# Fitting a nanobody to an ArsR family regulator

Burying a greasy surface is favorable, but burying a polar group without giving it a partner is costly. Our target, an ArsR family transcriptional regulator from the TACK group, poses both problems at one site, where leucines lie among acidic side chains and exposed backbone.

Target sequence: MRIENMEERWIIRPLHNFLYQLIKNLISKKRVKGMADFITLDEIVHEIRESRLEIDIDEILSNLLKLEAWEYINVTNNGATLEIRLEEGA

Starting nanobody, 116 residues: EVKLVESGGGLVQPGGSLRLSCAASGSFFKLMVMGWYRQTPGKQRDLVADINNDGSTNYGDSVKGRFTISRDNTKNTVYLQMNSLKPEDTAVYYCYGRITRDIEYWGQGTQVTVSS

Predicted complex (target, then binder):
Amino acid sequence: MRIENMEERWIIRPLHNFLYQLIKNLISKKRVKGMADFITLDEIVHEIRESRLEIDIDEILSNLLKLEAWEYINVTNNGATLEIRLEEGA
Amino acid sequence: EVKLVESGGGLVQPGGSLRLSCAASGSFFKLMVMGWYRQTPGKQRDLVADINNDGSTNYGDSVKGRFTISRDNTKNTVYLQMNSLKPEDTAVYYCYGRITRDIEYWGQGTQVTVSS
């Protein structure tokens, strides 16, 4: 039996699910405008701050690694920051 | 939190070899540019070598052809193979890792001394 109150809020929406939806939304906006098909770590951090969420950078990085290990995203370092792309079939 | 721990430093004769290792704690290693800087007293840290997460490398001019950087993402470790060592290679060698220009990590340093 599922618990529907405070515990379900934290169980149902783990940070990696939030980040994956955010990444898909941001890349979708870029694709509609004919721009690049990736976003940067800086853009993710900016959106989180604009939503007035306080999420530690270590938490963001840890969950990006989970998404990559689960093959939902690909993460590369361009020397200055991280570039995030959706994996094929995502 | 990321912690970088260097090993493999020591005393070696000119023309000898050493292999430095840097083990990273935590899970961010595969996201990082990893590398080595060195410093002599009274001077700035100088780039020795770095290696990006795609395997591409960059070397300081004074070590090209003598030093080789490599990484093992399954062991969260970066290596510096130092061959044909010279007295001018004597320095404290610092491991570093970088995700962005603002997210960097440094080791405590390990002494390398090249002397007869």
């Amino acid at each position: 039996m599922r618990i529907e109150n405070m515990e379900e809020r934290w169980i149902i929406r783990p940070l990696h699910n939030f980040l994956y939806q955010l990444i898909k939304n941001l890349i979708s906006k870029k694709r509609v405008k004919g721009m690049a098909d990736f976003i940067t770590l800086d853009e993710i951090v900016h959106e989180i701050r604009e939503s007035r969420l306080e999420i530690d950078i270590d938490e963001i990085l840890s969950n990006l690694l989970k998404l990559e290990a689960w093959e939902y995203i690909n993460v590369t370092n361009n020397g200055a920051t991280l570039e995030i792309r959706l994996e094929e079939g995502a | 939190e990321v912690k970088l721990v260097e090993s493999g430093g020591g005393l070696v004769q000119p023309g000898g070899s050493l292999r430095l290792s840097c083990a990273a704690s935590g899970s961010f290693f595969k996201l990082m540019v990893m590398g080595w800087y060195r410093q002599t007293p009274g001077k700035q840290r100088d780039l020795v070598a770095d290696i990006n997460n795609d395997g591409s490398t960059n070397y300081g001019d004074s070590v090209k052809g003598r030093f080789t950087i490599s990484r093992d993402n399954t062991k969260n470790t970066v290596y510096l193979q130092m061959n044909s060592l010279k007295p001018e290679d004597t320095a404290v060698y610092y491991c570093y890792g970088r995700i962005t220009r603002d997210i960097e990590y440094w080791g405590q340093g390990t002494q390398v001394t090249v002397s007869s």

Every structure and binding outcome here is a prediction drawn from computer models, with nothing measured. Numbering runs sequentially along each chain, without an antibody scheme. Substitutions are always in the nanobody, and each mutant is built on, and compared with, the best design so far.

## 1. What do substitutions at 28, 33 and 100 do together?

In the binding loop CDR1, the first mutant changes phenylalanine 28 to tyrosine and valine 33 to isoleucine; in CDR3, threonine 100 to serine. Phe28 lies against the target's Asp58, Leu61, Ser62 and Leu65, Val33 grazes its Asn77 and Gly79, and Thr100 rests on its Thr81.

The modelled interaction gets stronger, and all three are kept. Tyr28 gives up Ser62 and Leu65 but hydrogen bonds to Asp58, Ile33 sits more snugly, and Ser100 retains Thr81. The nanobody's Ser27 also gains a hydrogen bond to Ser62. No single substitution can claim the credit.

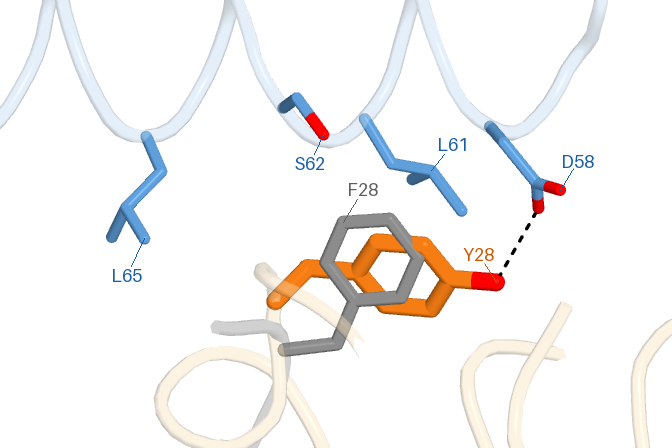
Phenylalanine 28 to tyrosine near Asp58, Leu61, Ser62 and Leu65, with the old side chain gray, the new one orange and target residues blue. Only one of the repeated predictions is pictured each time, with dashes for its possible hydrogen bonds; only those that persist from model to model count as bonds in the text.

## 2. How does arginine fare at 31?

Next comes leucine 31 to arginine. This CDR1 leucine nestles against the target's Leu61, Leu65 and Val75, while its backbone hydrogen bonds to Asn77.

The substitution is expected to hurt badly. No reliable binding arrangement emerges, probably because a charge is hard to bury among hydrocarbon side chains.

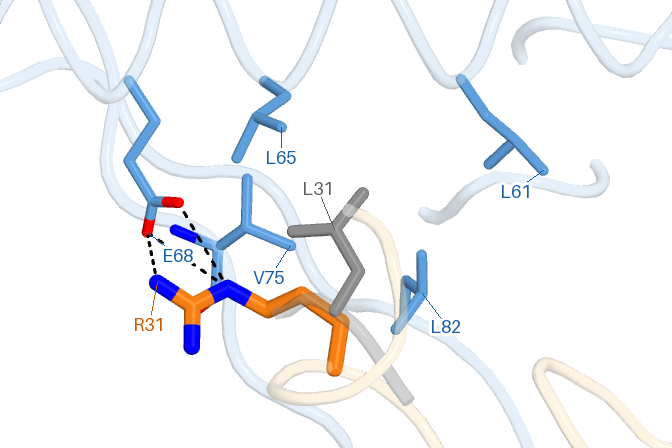
Leucine 31 to arginine, with the target's Leu61, Leu65, Glu68, Val75 and Leu82.

## 3. What about methionine at 99 and isoleucine at 105?

This CDR3 mutant takes isoleucine 99 to methionine and tyrosine 105 to isoleucine. Ile99 contacts the target's Leu61 and Leu82 and makes a backbone hydrogen bond to Asn77. Tyr105 only brushes Asp58.

The modelled interaction gets much weaker, and the nanobody cannot be placed with confidence. Methionine may be too long for the spot, though either change could be responsible.

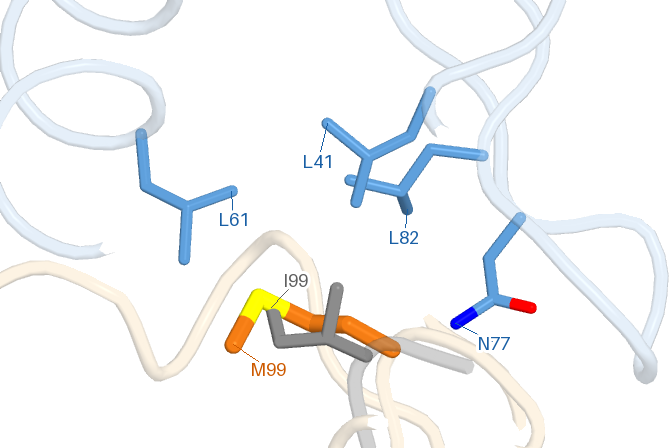
Isoleucine 99 to methionine, with the target's Leu41, Leu61, Asn77 and Leu82.

## 4. What follows from a substitution in each loop?

Here we have tyrosine 28 to isoleucine, asparagine 53 to glutamine in CDR2, and arginine 101 to lysine in CDR3. On the target, Tyr28 engages Asp58 and Leu61, Asn53 skims Val75 through Asn77, and Arg101 lies on Ala80, hydrogen bonding backbone to backbone.

Together they are expected to hurt considerably, leaving no trustworthy model of the complex. Isoleucine cannot supply tyrosine's hydroxyl, which is one possible cause.

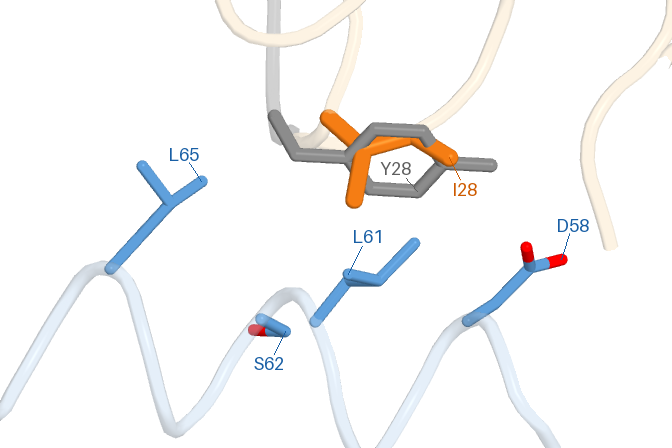
Tyrosine 28 to isoleucine, with the target's Asp58, Leu61, Ser62 and Leu65.

## 5. How do leucines at 99 and 101 compare?

This mutant pairs isoleucine 99 to leucine with arginine 101 to leucine. The old residues contact the target's Leu61, Leu82 and Asn77, and its Ala80, respectively.

The modelled interaction weakens. Leu101 preserves the Ala80 contacts, and Leu99 reaches both leucines but lacks the Asn77 bond. The nanobody's Leu31 trades Leu61 for Leu82, and its Ser27 loses Ser62, suggesting that the packing readjusts.

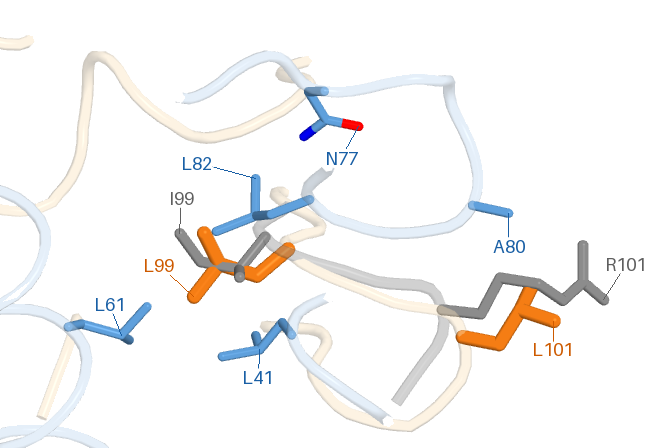
Isoleucine 99 to leucine and arginine 101 to leucine, with the target's Leu61, Asn77, Ala80 and Leu82.

## 6. What does leucine 99 do alone?

Now isoleucine 99 to leucine is the only change, again replacing the residue against the target's Leu61 and Leu82.

Predicted binding falls sharply, with no dependable placement. These side chains are isomers, so shape likely matters: isoleucine branches at its first carbon, leucine one carbon farther out.

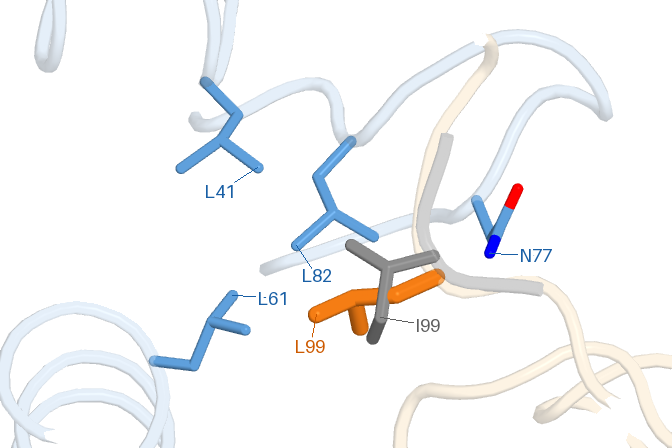
Isoleucine 99 to leucine, overlaid on the earlier pose, with the target's Leu41, Leu61, Asn77 and Leu82.

## 7. And valine at 99?

Changing isoleucine 99 to valine trims one carbon from the side chain facing the target's Leu61 and Leu82.

The modelled interaction gets stronger, making this the best design so far. Val99 keeps both leucine contacts, though the backbone bond to Asn77 disappears. A compact, early-branching side chain seems to fit best.

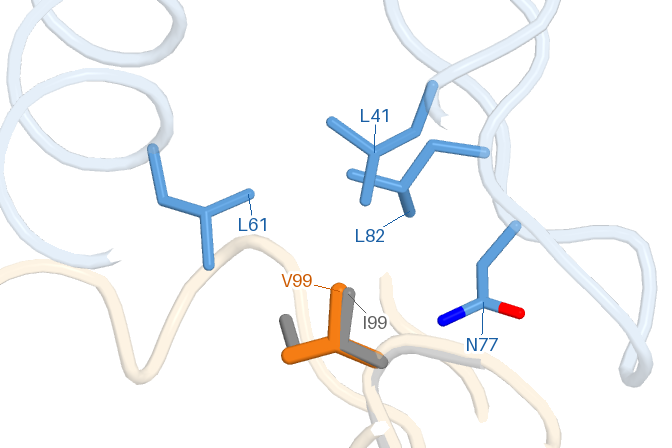
Isoleucine 99 to valine, with the target's Leu41, Leu61, Asn77 and Leu82.

## 8. What does an acid do at 53?

The substitution is asparagine 53 to glutamate. In the current model, Asn53 hydrogen bonds to the backbone of the target's Val75.

This is expected to hurt a great deal, and no convincing complex forms in the model. Glutamate is longer and cannot donate a hydrogen bond, so it may leave an unpartnered charge beside the strand.

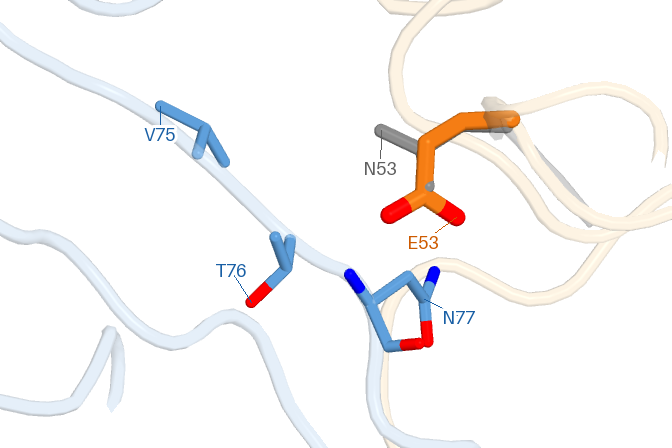
Asparagine 53 to glutamate, overlaid on the earlier pose, with the target's Val75, Thr76 and Asn77.

## 9. How do threonine 53 and leucine 101 combine?

This time asparagine 53 to threonine accompanies arginine 101 to leucine. The old residues hydrogen bond to the target backbone at Val75 and Ala80, respectively.

The pair is expected to help, and both carry forward. Thr53 makes only glancing contact with Asn77, so the Val75 bond is evidently dispensable. Leu101 keeps arginine's packing and backbone bond with Ala80. These contacts do not explain the gain.

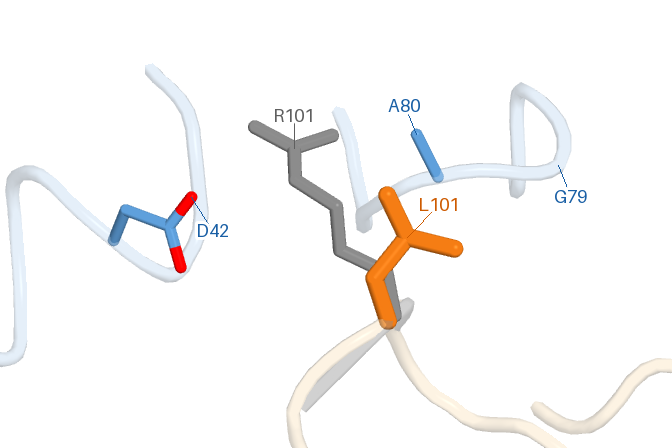
Arginine 101 to leucine, with the target's Asp42, Gly79 and Ala80.

## 10. What happens with methionine at 98?

In CDR3, we try arginine 98 to methionine. Arg98 bonds through its backbone to the target's Asn77, and also hydrogen bonds to the Gly79 backbone.

The modelled interaction gets weaker. Met98 retains the Asn77 bond and leans on Gly79 and Ala80, but that packing apparently cannot replace the lost hydrogen bond to Gly79.

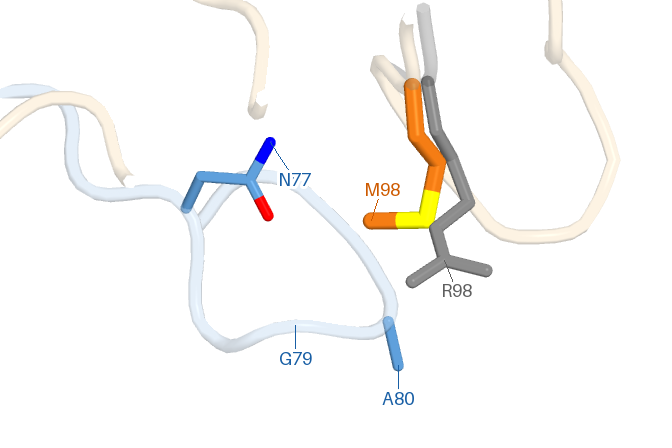
Arginine 98 to methionine, with the target's Asn77, Gly79 and Ala80.

## 11. What do changes at 32, 99 and 103 bring?

The substitutions are methionine 32 to asparagine, valine 99 to aspartate and isoleucine 103 to tryptophan. Met32 hardly reaches the target's Asn77, Val99 contacts its Leu61 and Leu82, and Ile103 meets its Ile57.

Predicted binding is far weaker, and the nanobody's position becomes uncertain. Aspartate against two leucines is the obvious suspect, although tryptophan's bulk could contribute.

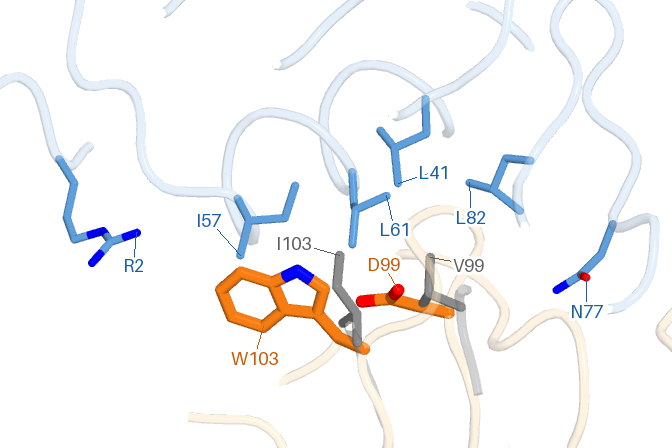
Valine 99 to aspartate and isoleucine 103 to tryptophan, overlaid on the earlier pose, with the target's Ile57, Leu61 and Leu82.

## 12. How does earlier branching play out at 31 and 101?

This mutant combines leucine 31 to isoleucine, leucine 101 to isoleucine and isoleucine 103 to threonine. Leu31 now spans the target's Leu61, Leu65, Val75 and Leu82, while the other two rest on Ala80 and Ile57.

The modelled interaction gets much weaker. Ile101 holds on to Ala80, but Ile31 loses Leu61 and Thr103 scarcely reaches Ile57. The nanobody's Glu1 also approaches the like-charged Asp58. Together these probably outweigh a salt bridge gained between its Lys30 and the target's Glu68.

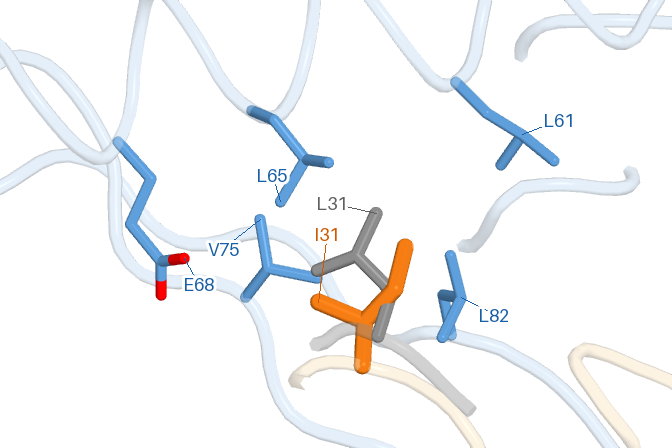
Leucine 31 to isoleucine, with the target's Leu61, Leu65, Glu68, Val75 and Leu82.

## 13. What about tyrosine 98 beside isoleucine 99?

Here arginine 98 to tyrosine joins valine 99 to isoleucine. Arg98 bonds to the target's Asn77 and Gly79, and Val99 touches its Leu61 and Leu82.

The combination is expected to hurt substantially. Ile99 keeps both leucines, but Tyr98 swaps the Gly79 bond for packing and a hydrogen bond at Ala80, which the nanobody's Leu101 no longer contacts. The ring may displace that neighbor, and undoing the valine probably adds to the cost.

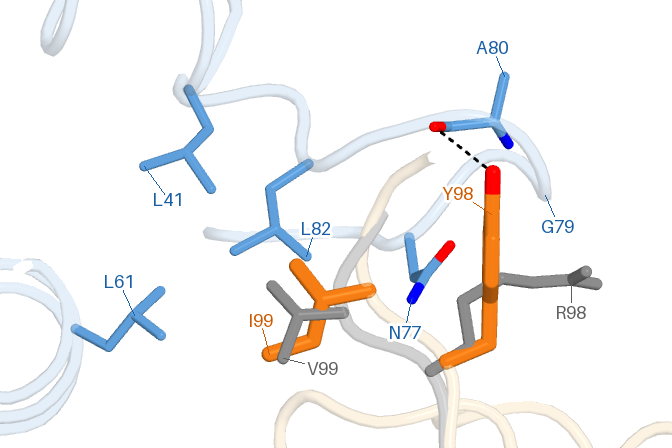
Arginine 98 to tyrosine and valine 99 to isoleucine, with the target's Leu61, Gly79, Ala80 and Leu82.

## 14. What if 33 shrinks while 100 grows?

The changes are isoleucine 33 to valine and serine 100 to leucine. Ile33 lies against the target's Asn77 and Gly79, and Ser100 against its Thr81.

Modelled binding drops steeply, with no credible arrangement of the pair. The starting design accommodated Val33, so crowding by Leu100 is the likelier explanation.

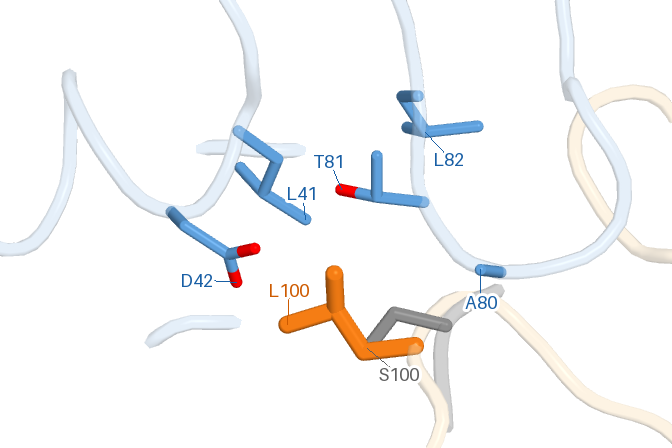
Serine 100 to leucine, with the target's Leu41, Asp42, Ala80, Thr81 and Leu82.

## 15. How does a ring behave at 31?

With leucine 31 to tyrosine, an aromatic residue replaces the one contacting the target's Leu61, Leu65, Val75 and Leu82.

The modelled interaction becomes far weaker. The nanobody shifts, and Tyr31 finds no lasting contact. The nanobody's Asn52 and Arg98 lose their bonds to Asn77, and its Val99 leaves Leu82. The ring appears too large for leucine's place.

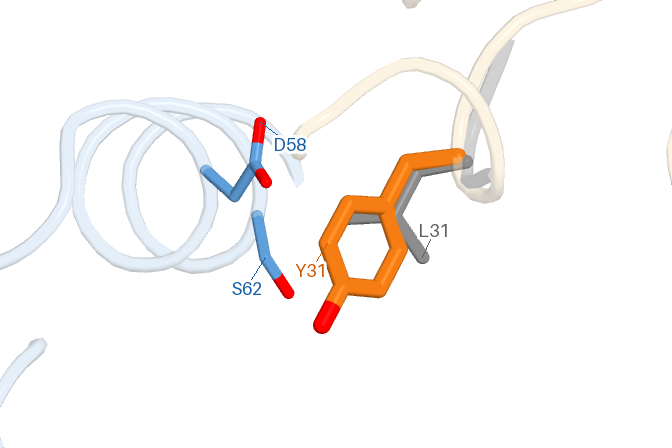
Leucine 31 to tyrosine, with the earlier binder overlaid on the mutant's pose and the target's Asp58 and Ser62 drawn.

## 16. What do substitutions at 28, 100 and 105 do together?

This mutant takes tyrosine 28 to leucine, serine 100 to tryptophan and tyrosine 105 to aspartate. Tyr28 engages the target's Asp58 and Leu61, Ser100 touches Thr81, and Tyr105 made only light contact with Asp58 in an earlier model.

They are expected to hurt severely, and no reliable complex emerges. A lost hydroxyl, extra bulk at 100 and an acid near Asp58 are all plausible causes.

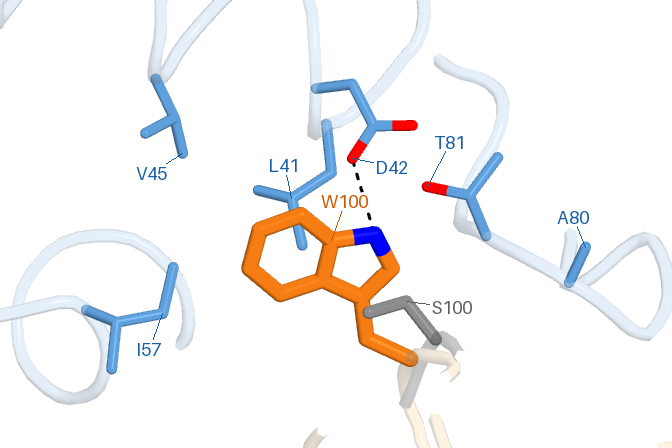
Serine 100 to tryptophan, with the target's Leu41, Asp42, Val45, Ile57, Ala80 and Thr81.

## What does this target want?

The best design overall is mutant 9, which differs from the start by Tyr28, Ile33, Thr53, Val99, Ser100 and Leu101. Its predicted binding is much stronger than the starting design's, with moderate confidence in the interface.

Final sequence: EVKLVESGGGLVQPGGSLRLSCAASGSYFKLMIMGWYRQTPGKQRDLVADINTDGSTNYGDSVKGRFTISRDNTKNTVYLQMNSLKPEDTAVYYCYGRVSLDIEYWGQGTQVTVSS

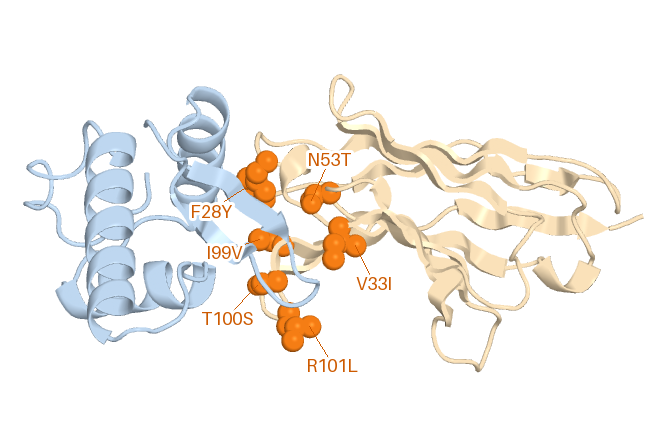
The final complex, with the target pale blue, the nanobody pale orange and side chains that differ from the start as orange spheres.

The predictions favor closely fitted aliphatic side chains on the target's hydrophobic patch: leucine at nanobody position 31 against Leu61, Leu65, Val75 and Leu82, and valine at 99 against Leu61 and Leu82. Around them, the models favor hydrogen bonds to the target's Asn77 from the nanobody's Leu31, Asn52 and Arg98, with Arg98 also reaching the Gly79 backbone and residue 101 pairing with the Ala80 backbone.

Other preferences rest on combined substitutions and are less certain: tyrosine at 28 for the target's Asp58, isoleucine at 33 and 103 for packing, and small residues at 53 and 100.

The predictions argue against arginine or tyrosine at 31, leucine at 99, glutamate at 53 and methionine at 98, and more tentatively against charge at 99 or bulk at 100. At this site, they favor the right shape over simply adding hydrophobic surface.